Student: The target is peptide chain release factor 1 from Planctomycetota.

Target sequence: MAQCASRRQRRGGPGGQHRNKVETAVVLTHEPTGVAAEANERRSQAENLRVAQFRLRVALALQVRTSPPAERSELWRGRLRGSRIAVNPEHDDFPSLLAEALDVLAAEDWDDAVAAERMGVSRTQLVRLLKHGPAALALLNGARTERGQPPLR

Starting binder: MINREYFYYEEIVETALILAEIEAEKGKLSKEDKKALKKIKKYNDKTFKEYPELKEKYEKQKKKLEQ

Structure prediction before any mutation:
């Protein structure tokens, strides 16, 4: 079983004098897939760790497909309100919701209508969720284009 | 095909270890640092509750580092 490798910037050698921002930078790598994320724009390692973890979770959601649960996760169900899915894209739940949506889409051969029905949301709400992921809607639209369908907006 | 339920969340073990190292350092944590760590802990604790085997892995590795 592989696990994410993490790397704190460390003091090296006789140099170290040009490492203020580098000393607080955090790089996280998900070793099984090679997907990585970095944060270096915050003043502290604690803040960069938070940002890097969130970025890695989004990157994994976008780049790695797994088998979705047979039934919607408790997280997904807790975010449903009628046919809508309620999530702030900056919330810690967002990368997990994005990953589940994309995994269901892939399992349904990128049929957005079928995936939306499976997840208990309108197609419009599914597309809205994907729009919050930088490249997520593009994944769906790539599959739609291959099938001769117009891209969704 | 990768079973993501356990595997996808495995990154929290490394994140939790880094967090513990930051907290163990003698330096003062700013209010912003404490807030950032609290957010990480909230996510990790929720995930550890759902995947206890990841919590066991984290605790084993943490004890190894403390020796």
């Amino acid at each position: 079983m592989a696990q994410c490798a993490s790397r704190r910037q460390r003091r090296g050698g006789p140099g170290g004098q040009h490492r203020n921002k580098v000393e607080t930078a955090v790089v996280l790598t998900h070793e099984p897939t090679g997907v990585a994320a970095e944060a270096n724009e915050r003043r502290s390692q604690a803040e960069n760790l938070r940002v890097a973890q969130f970025r890695l979770r989004v990157a994994l959601a976008l780049q790695v497909r797994t088998s979705p649960p047979a039934e919607r996760s408790e997280l997904w169900r807790g975010r449903l309100r009628g046919s809508r899915i309620a999530v702030n894209p900056e919330h810690d739940d967002f990368p997990s919701l994005l990953a589940e949506a994309l995994d269901v889409l892939a399992a349904e051969d990128w049929d957005d209508a079928v995936a939306a029905e499976r997840m208990g949301v309108s197609r419009t709400q599914l597309v809205r969720l994907l729009k919050h992921g930088p490249a997520a809607l593009a994944l769906l639209n790539g599959a739609r284009t291959e099938r001769g369908q117009p891209p969704l907006r | 095909m990768i079973n993501r339920e356990y595997f996808y969340y495995e990154e929290i073990v490394e994140t939790a270890l880094i967090l513990a190292e930051i907290e163990a350092e003698k330096g003062k944590l700013s209010k912003e640092d404490k807030k950032a760590l609290k957010k990480i802990k909230k996510y990790n604790d929720k995930t550890f509750k759902e995947y206890p085997e990841l919590k066991e892995k984290y605790e084993k590795q943490k004890k190894k580092l403390e020796q």

All structures and outcomes here are computed predictions, not measurements.

Could E14T cost the binder some of its grip?

Tutor: No, the predicted grip stays about the same. In the binder's first helix, Glu14 rests against target Cys4, Ala5 and Ser6, while threonine hydrogen-bonds to the Cys4 backbone. Binder Phe7 and Tyr8 each lose a contact. The starting design remains the current lead.

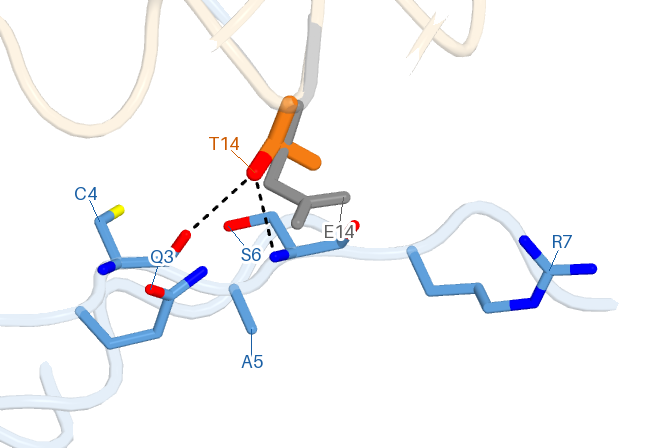
E14T near target Cys4, Ala5 and Ser6, with the old side chain gray, the new one orange and the target blue. Only one of the repeated predictions is pictured each time, with dashes for its possible hydrogen bonds; a bond that most other predictions lack is treated as absent in the text.

Student: What is your best estimate for R4L+I12V+L19F+K39M?

Tutor: Much weaker binding, by this estimate, with no reliable pose. Binder Arg4 hydrogen-bonds to the target's Val64 backbone, which a leucine side chain cannot do. That may matter, but four changes share the blame.

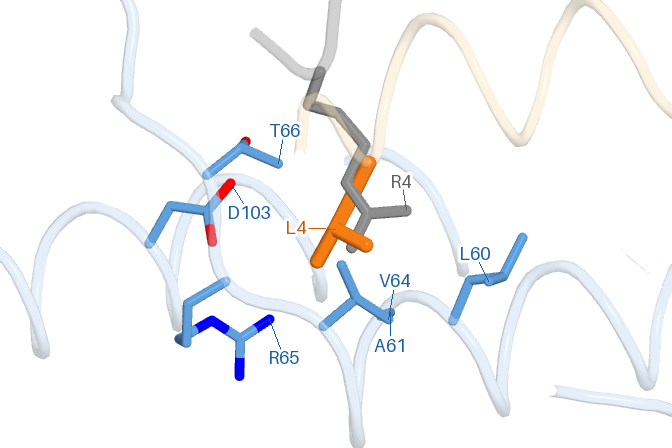
R4L overlaid on the earlier pose, near target Val64, Arg65 and Thr66.

Student: Does N3E+E14Q+I18Q+E21K outperform the current lead?

Tutor: Yes, it is predicted to, and it takes over. Binder Ile18 lies against target Ser6, Arg8 and Leu49; glutamine keeps Leu49 and hydrogen-bonds to the Val27 backbone, plausibly because its amide suits a strand's polar groups. Binder Gln14 grazes target Leu28 and Thr29, Glu3 and Lys21 have no steady partners, and the salt bridges to target Arg8 disappear. The helix thus trades the target's N-terminal stretch for its strand, though no single change can claim the gain.

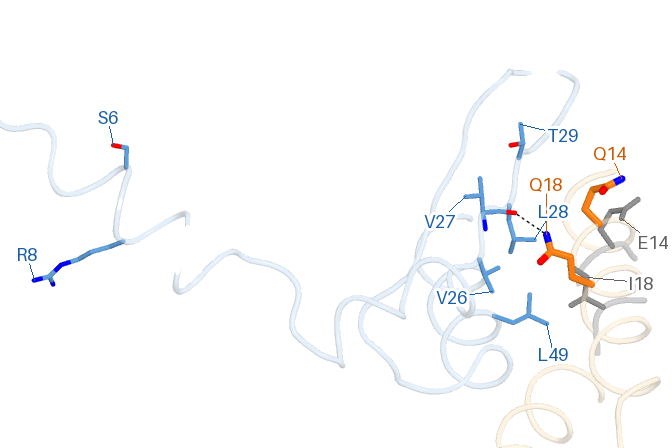
I18Q and E14Q with target Ser6, Arg8, Val27, Leu28 and Leu49.

Student: Does I2N tend to improve or spoil binding?

Tutor: Neither, in the prediction. Ile2, in the binder's opening loop, touches target Val64, whereas asparagine finds no lasting partner. That contact seems dispensable, and the lead stands.

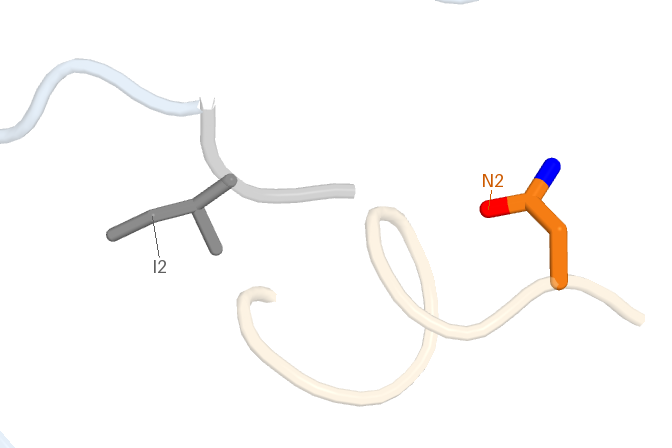
I2N with the old binder overlaid on the new pose and no target residue close enough to draw.

Student: Could L19I+A36T+K39L+I40A loosen the grip?

Tutor: Yes, the modelled grip loosens sharply, leaving no trustworthy pose. In the binder's second helix, Ala36 sits against target Ala46 and Glu47, and Ile40 against Leu49 and Arg50. Threonine may crowd the first spot while alanine underfills the second.

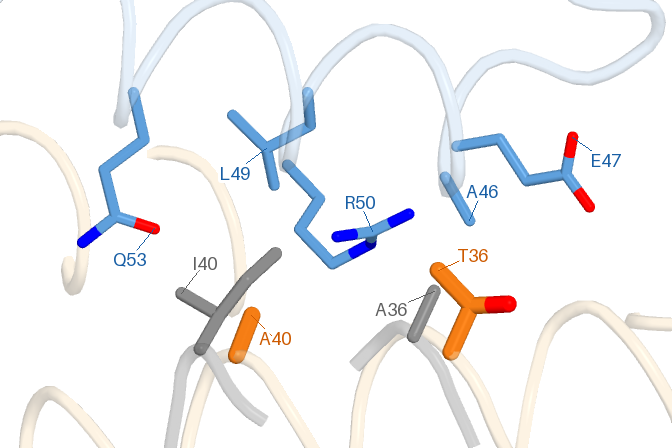
A36T and I40A near target Ala46, Glu47, Leu49 and Arg50.

Student: Would R4V+F7L+E11S+A36H strengthen, weaken or preserve binding?

Tutor: Weaken it greatly, by this estimate, and the pose becomes uncertain. In the current lead, binder Arg4 forms a salt bridge with target Asp103, and binder Glu11 hydrogen-bonds to target Gln53. Valine has no charge and serine little reach, but the other changes could also contribute.

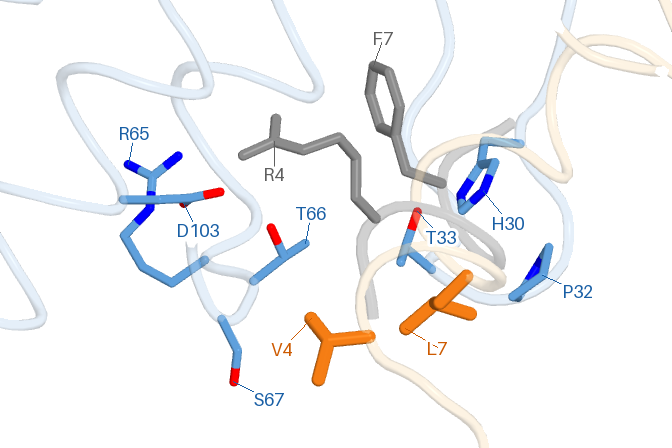
F7L and R4V near target His30, Thr66 and Asp103.

Student: Is it correct that E11Y+Q14R+A36L+I40A beats the current lead?

Tutor: No, it is predicted to fall far short, without a dependable pose. Tyrosine puts a bulky ring where binder Glu11 meets target Gln53 and Leu56, and the second helix's close fit is disturbed too. I cannot separate these effects.

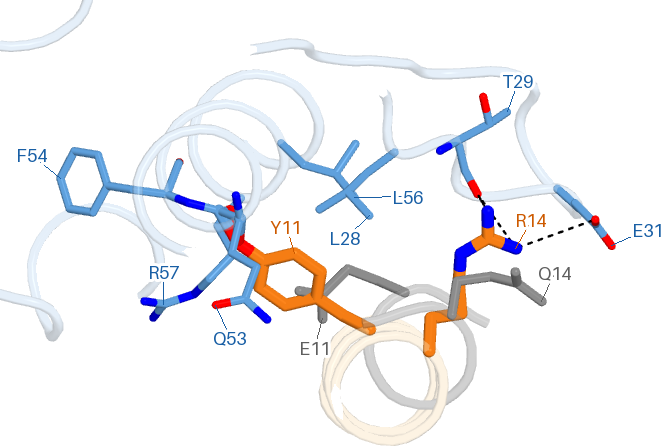
E11Y and Q14R near target Leu28, Thr29, Gln53 and Leu56.

Student: Does E11A alone help or spoil binding?

Tutor: It spoils predicted binding badly, and no convincing pose remains. Alanine cannot hydrogen-bond to target Gln53 and offers Leu56 much less surface. This isolated change suggests that binder Glu11 is an anchor.

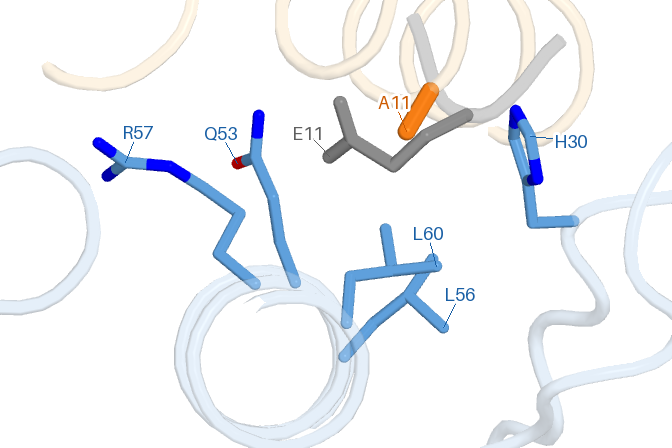
E11A near target Gln53, Leu56 and Arg57.

Student: Could R4M cost the binder its hold?

Tutor: Yes, the predicted hold is far weaker, with no settled pose. Methionine is long like binder Arg4 and could in principle lie against target Thr66, but it cannot form the salt bridge with Asp103. Length alone seems insufficient.

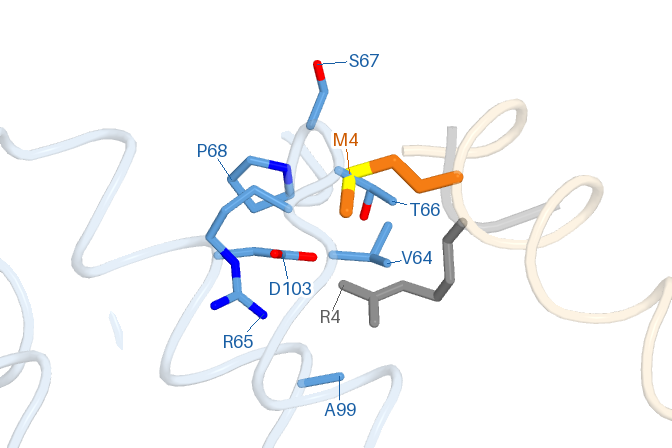
R4M overlaid on the earlier pose, near target Thr66 and Asp103.

Student: How do you estimate Y6D+Y8K+I22T+Y43F affects binding?

Tutor: It weakens it greatly, by this estimate, and the binder cannot be placed reliably. Phenylalanine lacks the hydroxyl that lets binder Tyr43 hydrogen-bond to target Arg57, and threonine offers target Gln45 less surface than Ile22 does. Binder Tyr6 and Tyr8 only skim the target here. The culprit is unresolved.

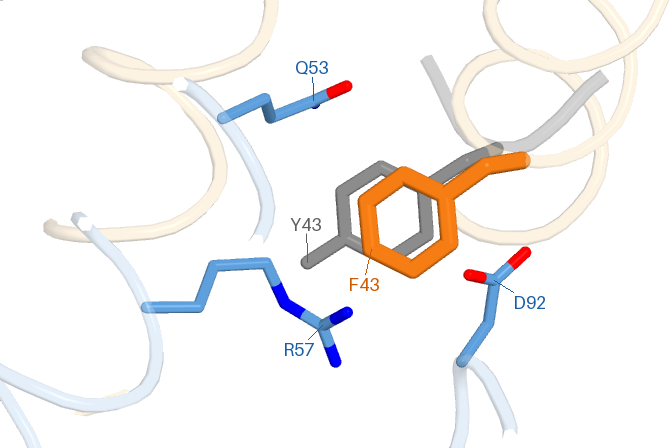
Y43F near target Gln53, Arg57 and Asp92.

Student: Does R4Q+E11Q+Q14S+I22Y outperform the current lead?

Tutor: No, it underperforms in the prediction, though it keeps a pose. Binder Gln4 retains target Thr66 without the Asp103 salt bridge, and Gln11 retains Leu56 without the Gln53 hydrogen bond, which binder Thr15 now supplies. Ser14 has no steady contact, while Tyr22 covers target Gln45 and Ala46. Long polar side chains may be partial stand-ins at positions 4 and 11.

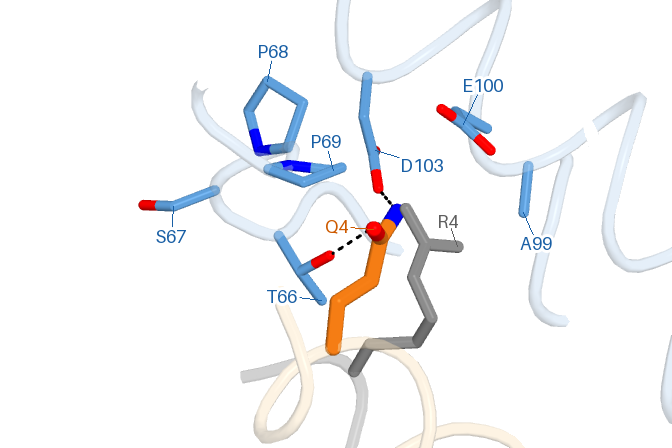
R4Q near target Thr66, Ala99 and Asp103.

Student: Does R4M+D33A+A36L+I40G tend to improve or spoil binding?

Tutor: It spoils it severely in the model, with no credible pose. R4M is already that damaging alone, so we learn little about the others, although alanine cannot keep binder Asp33's hydrogen bond to target Ser44.

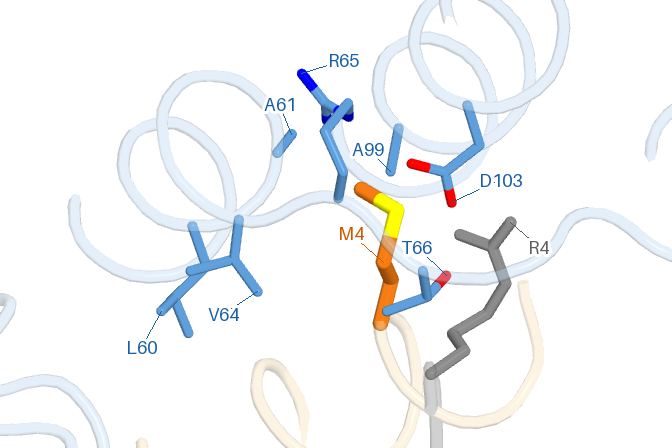
R4M overlaid on the earlier pose, near target Val64, Thr66 and Asp103.

Student: Could F7V cost the binder some grip?

Tutor: No, the predicted grip tightens greatly, making this the current lead. Binder Phe7 leans on target Leu60; valine meets Val64 and Thr66 instead and keeps the backbone hydrogen bond to His30. Neighboring binder Tyr8 gains hydrogen bonds to target Arg65 and Asp103. Perhaps the smaller side chain lets the helix seat better.

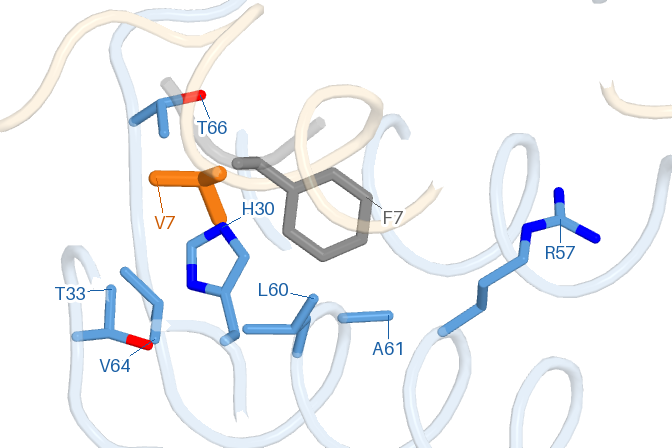
F7V among target His30, Leu60, Val64 and Thr66.

Student: What is your estimate for Y6F+L19I+E32D+I40M?

Tutor: Much weaker binding, by this estimate. Binder Phe6 gains contact with target Pro32, and the other three keep their partners, including Met40 against Leu49 and Arg50. Binder Tyr8, however, loses its new hydrogen bonds. The contacts at the changed positions don't explain the drop.

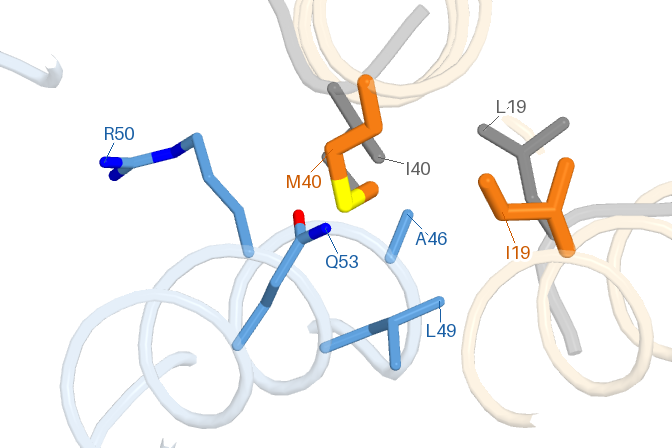
I40M and L19I near target Leu49 and Arg50.

Student: Is E10D+E11D+L19I+L37M better than the current lead?

Tutor: No, it is predicted to be far worse. Binder Asp11 still hydrogen-bonds to target Gln53, but loses Glu11's packing against Gln53, Leu56, Arg57 and Leu60. Asp10 only brushes target Pro32, and binder Tyr8's bonds again vanish. Position 11 may need reach as well as charge, though this round doesn't isolate it.

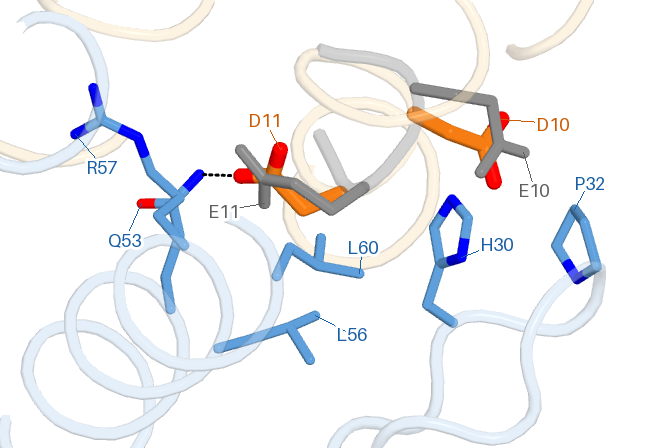
E11D and E10D near target Pro32, Gln53, Leu56 and Arg57.

Student: Does I2P+V7I+A36K+K39N improve or spoil binding?

Tutor: It spoils computed binding badly, leaving the pose unresolved. Isoleucine adds bulk where binder Val7 meets target Val64 and Thr66, and lysine adds much more where Ala36 meets Ala46 and Glu47. Crowding is plausible but unproven.

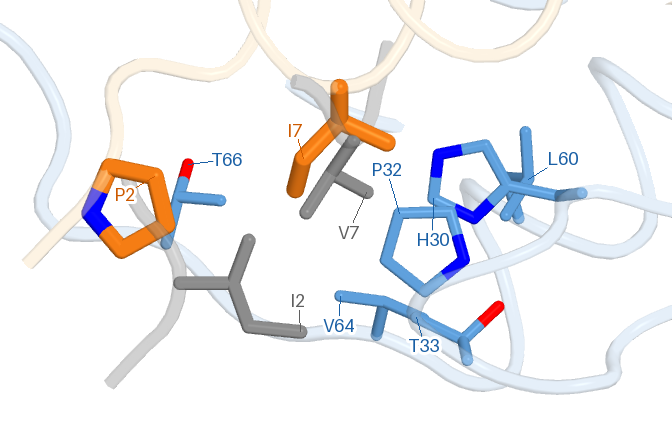
V7I and I2P near target His30, Val64 and Thr66.

Student: Could I2S+V7L+E10K+I12V loosen the grip?

Tutor: Yes, the predicted grip loosens a great deal. Binder Leu7 keeps target His30 and Val64 but loses Thr66, while Lys10 still touches Pro32. Binder Met1 lets go of the target's Arg65 to Ser67 loop, despite new contacts nearby from binder Glu3 and Arg4. This fits a preference for valine at position 7 without proving it.

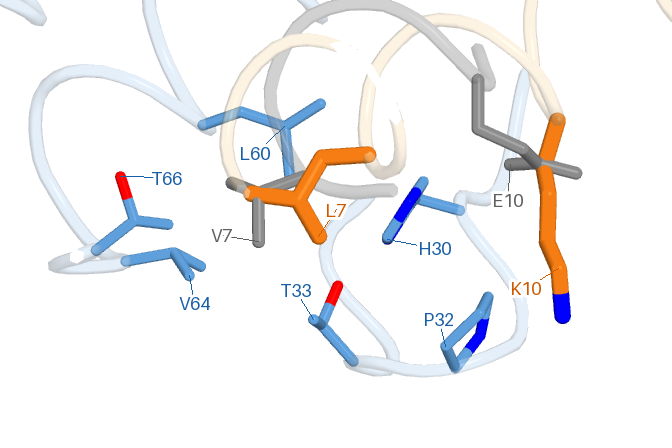
V7L and E10K near target His30, Pro32, Val64 and Thr66.

Student: Would Y6E+E10A+A16S+T47F strengthen, weaken or preserve binding?

Tutor: Strengthen it, by this estimate, so it becomes the current lead. Binder Glu10 touches target Pro32, while alanine nestles against both His30 and Pro32. The other three positions make no steady target contact before or after. Binder Arg4 gains hydrogen bonds to the backbone of target Leu60 and Val64, though binder Met1 and Tyr8 shed some contacts. A closer fit at position 10 may help, but the credit is shared.

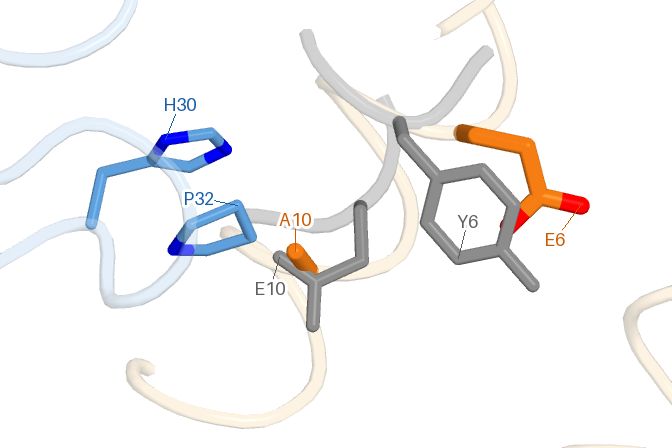
E10A and Y6E near target His30 and Pro32.

Student: Which design is best overall?

Tutor: That last one, predicted to bind far better than the start, with a confidently modelled interface. It carries N3E+E14Q+I18Q+E21K, then F7V, then Y6E+E10A+A16S+T47F.

Final binder: MIEREEVYYAEIVQTSLQLAKIEAEKGKLSKEDKKALKKIKKYNDKFFKEYPELKEKYEKQKKKLEQ

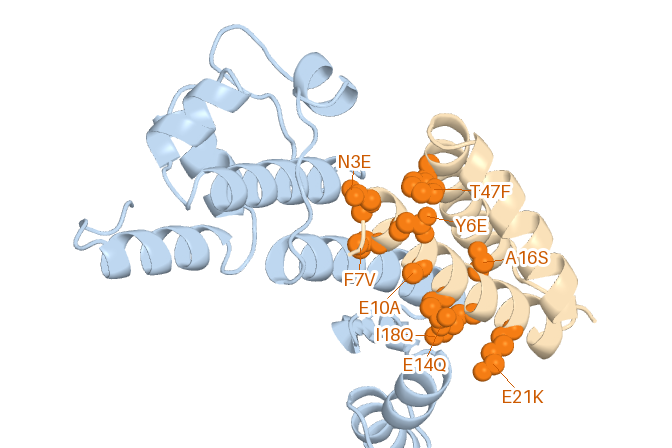
The final complex, with the target pale blue, the binder pale orange and side chains that differ from the start as orange spheres.

Student: What does this target want from a binder?

Tutor: The predictions favor two helices held by long charged side chains and compact packing. Single changes give the clearest evidence: arginine at binder position 4 for target Asp103 and the nearby backbone, glutamate at 11 for Gln53, Leu56 and Arg57, and valine rather than phenylalanine at 7.

With less certainty, they favor alanine at 10 against target His30 and Pro32, and glutamine at 18 for the Val27 backbone. On the binder's second helix, they support keeping Asp33 for target Ser44, small Ala36 against Ala46, hydrophobic Ile40 against Leu49 and Arg50, and Tyr43 for Arg57.

They argue against nonpolar replacements at 4, shortening 11 and adding bulk at 7. Enlarging 36 or shrinking 40 also looks risky, although those changes only appear in combinations.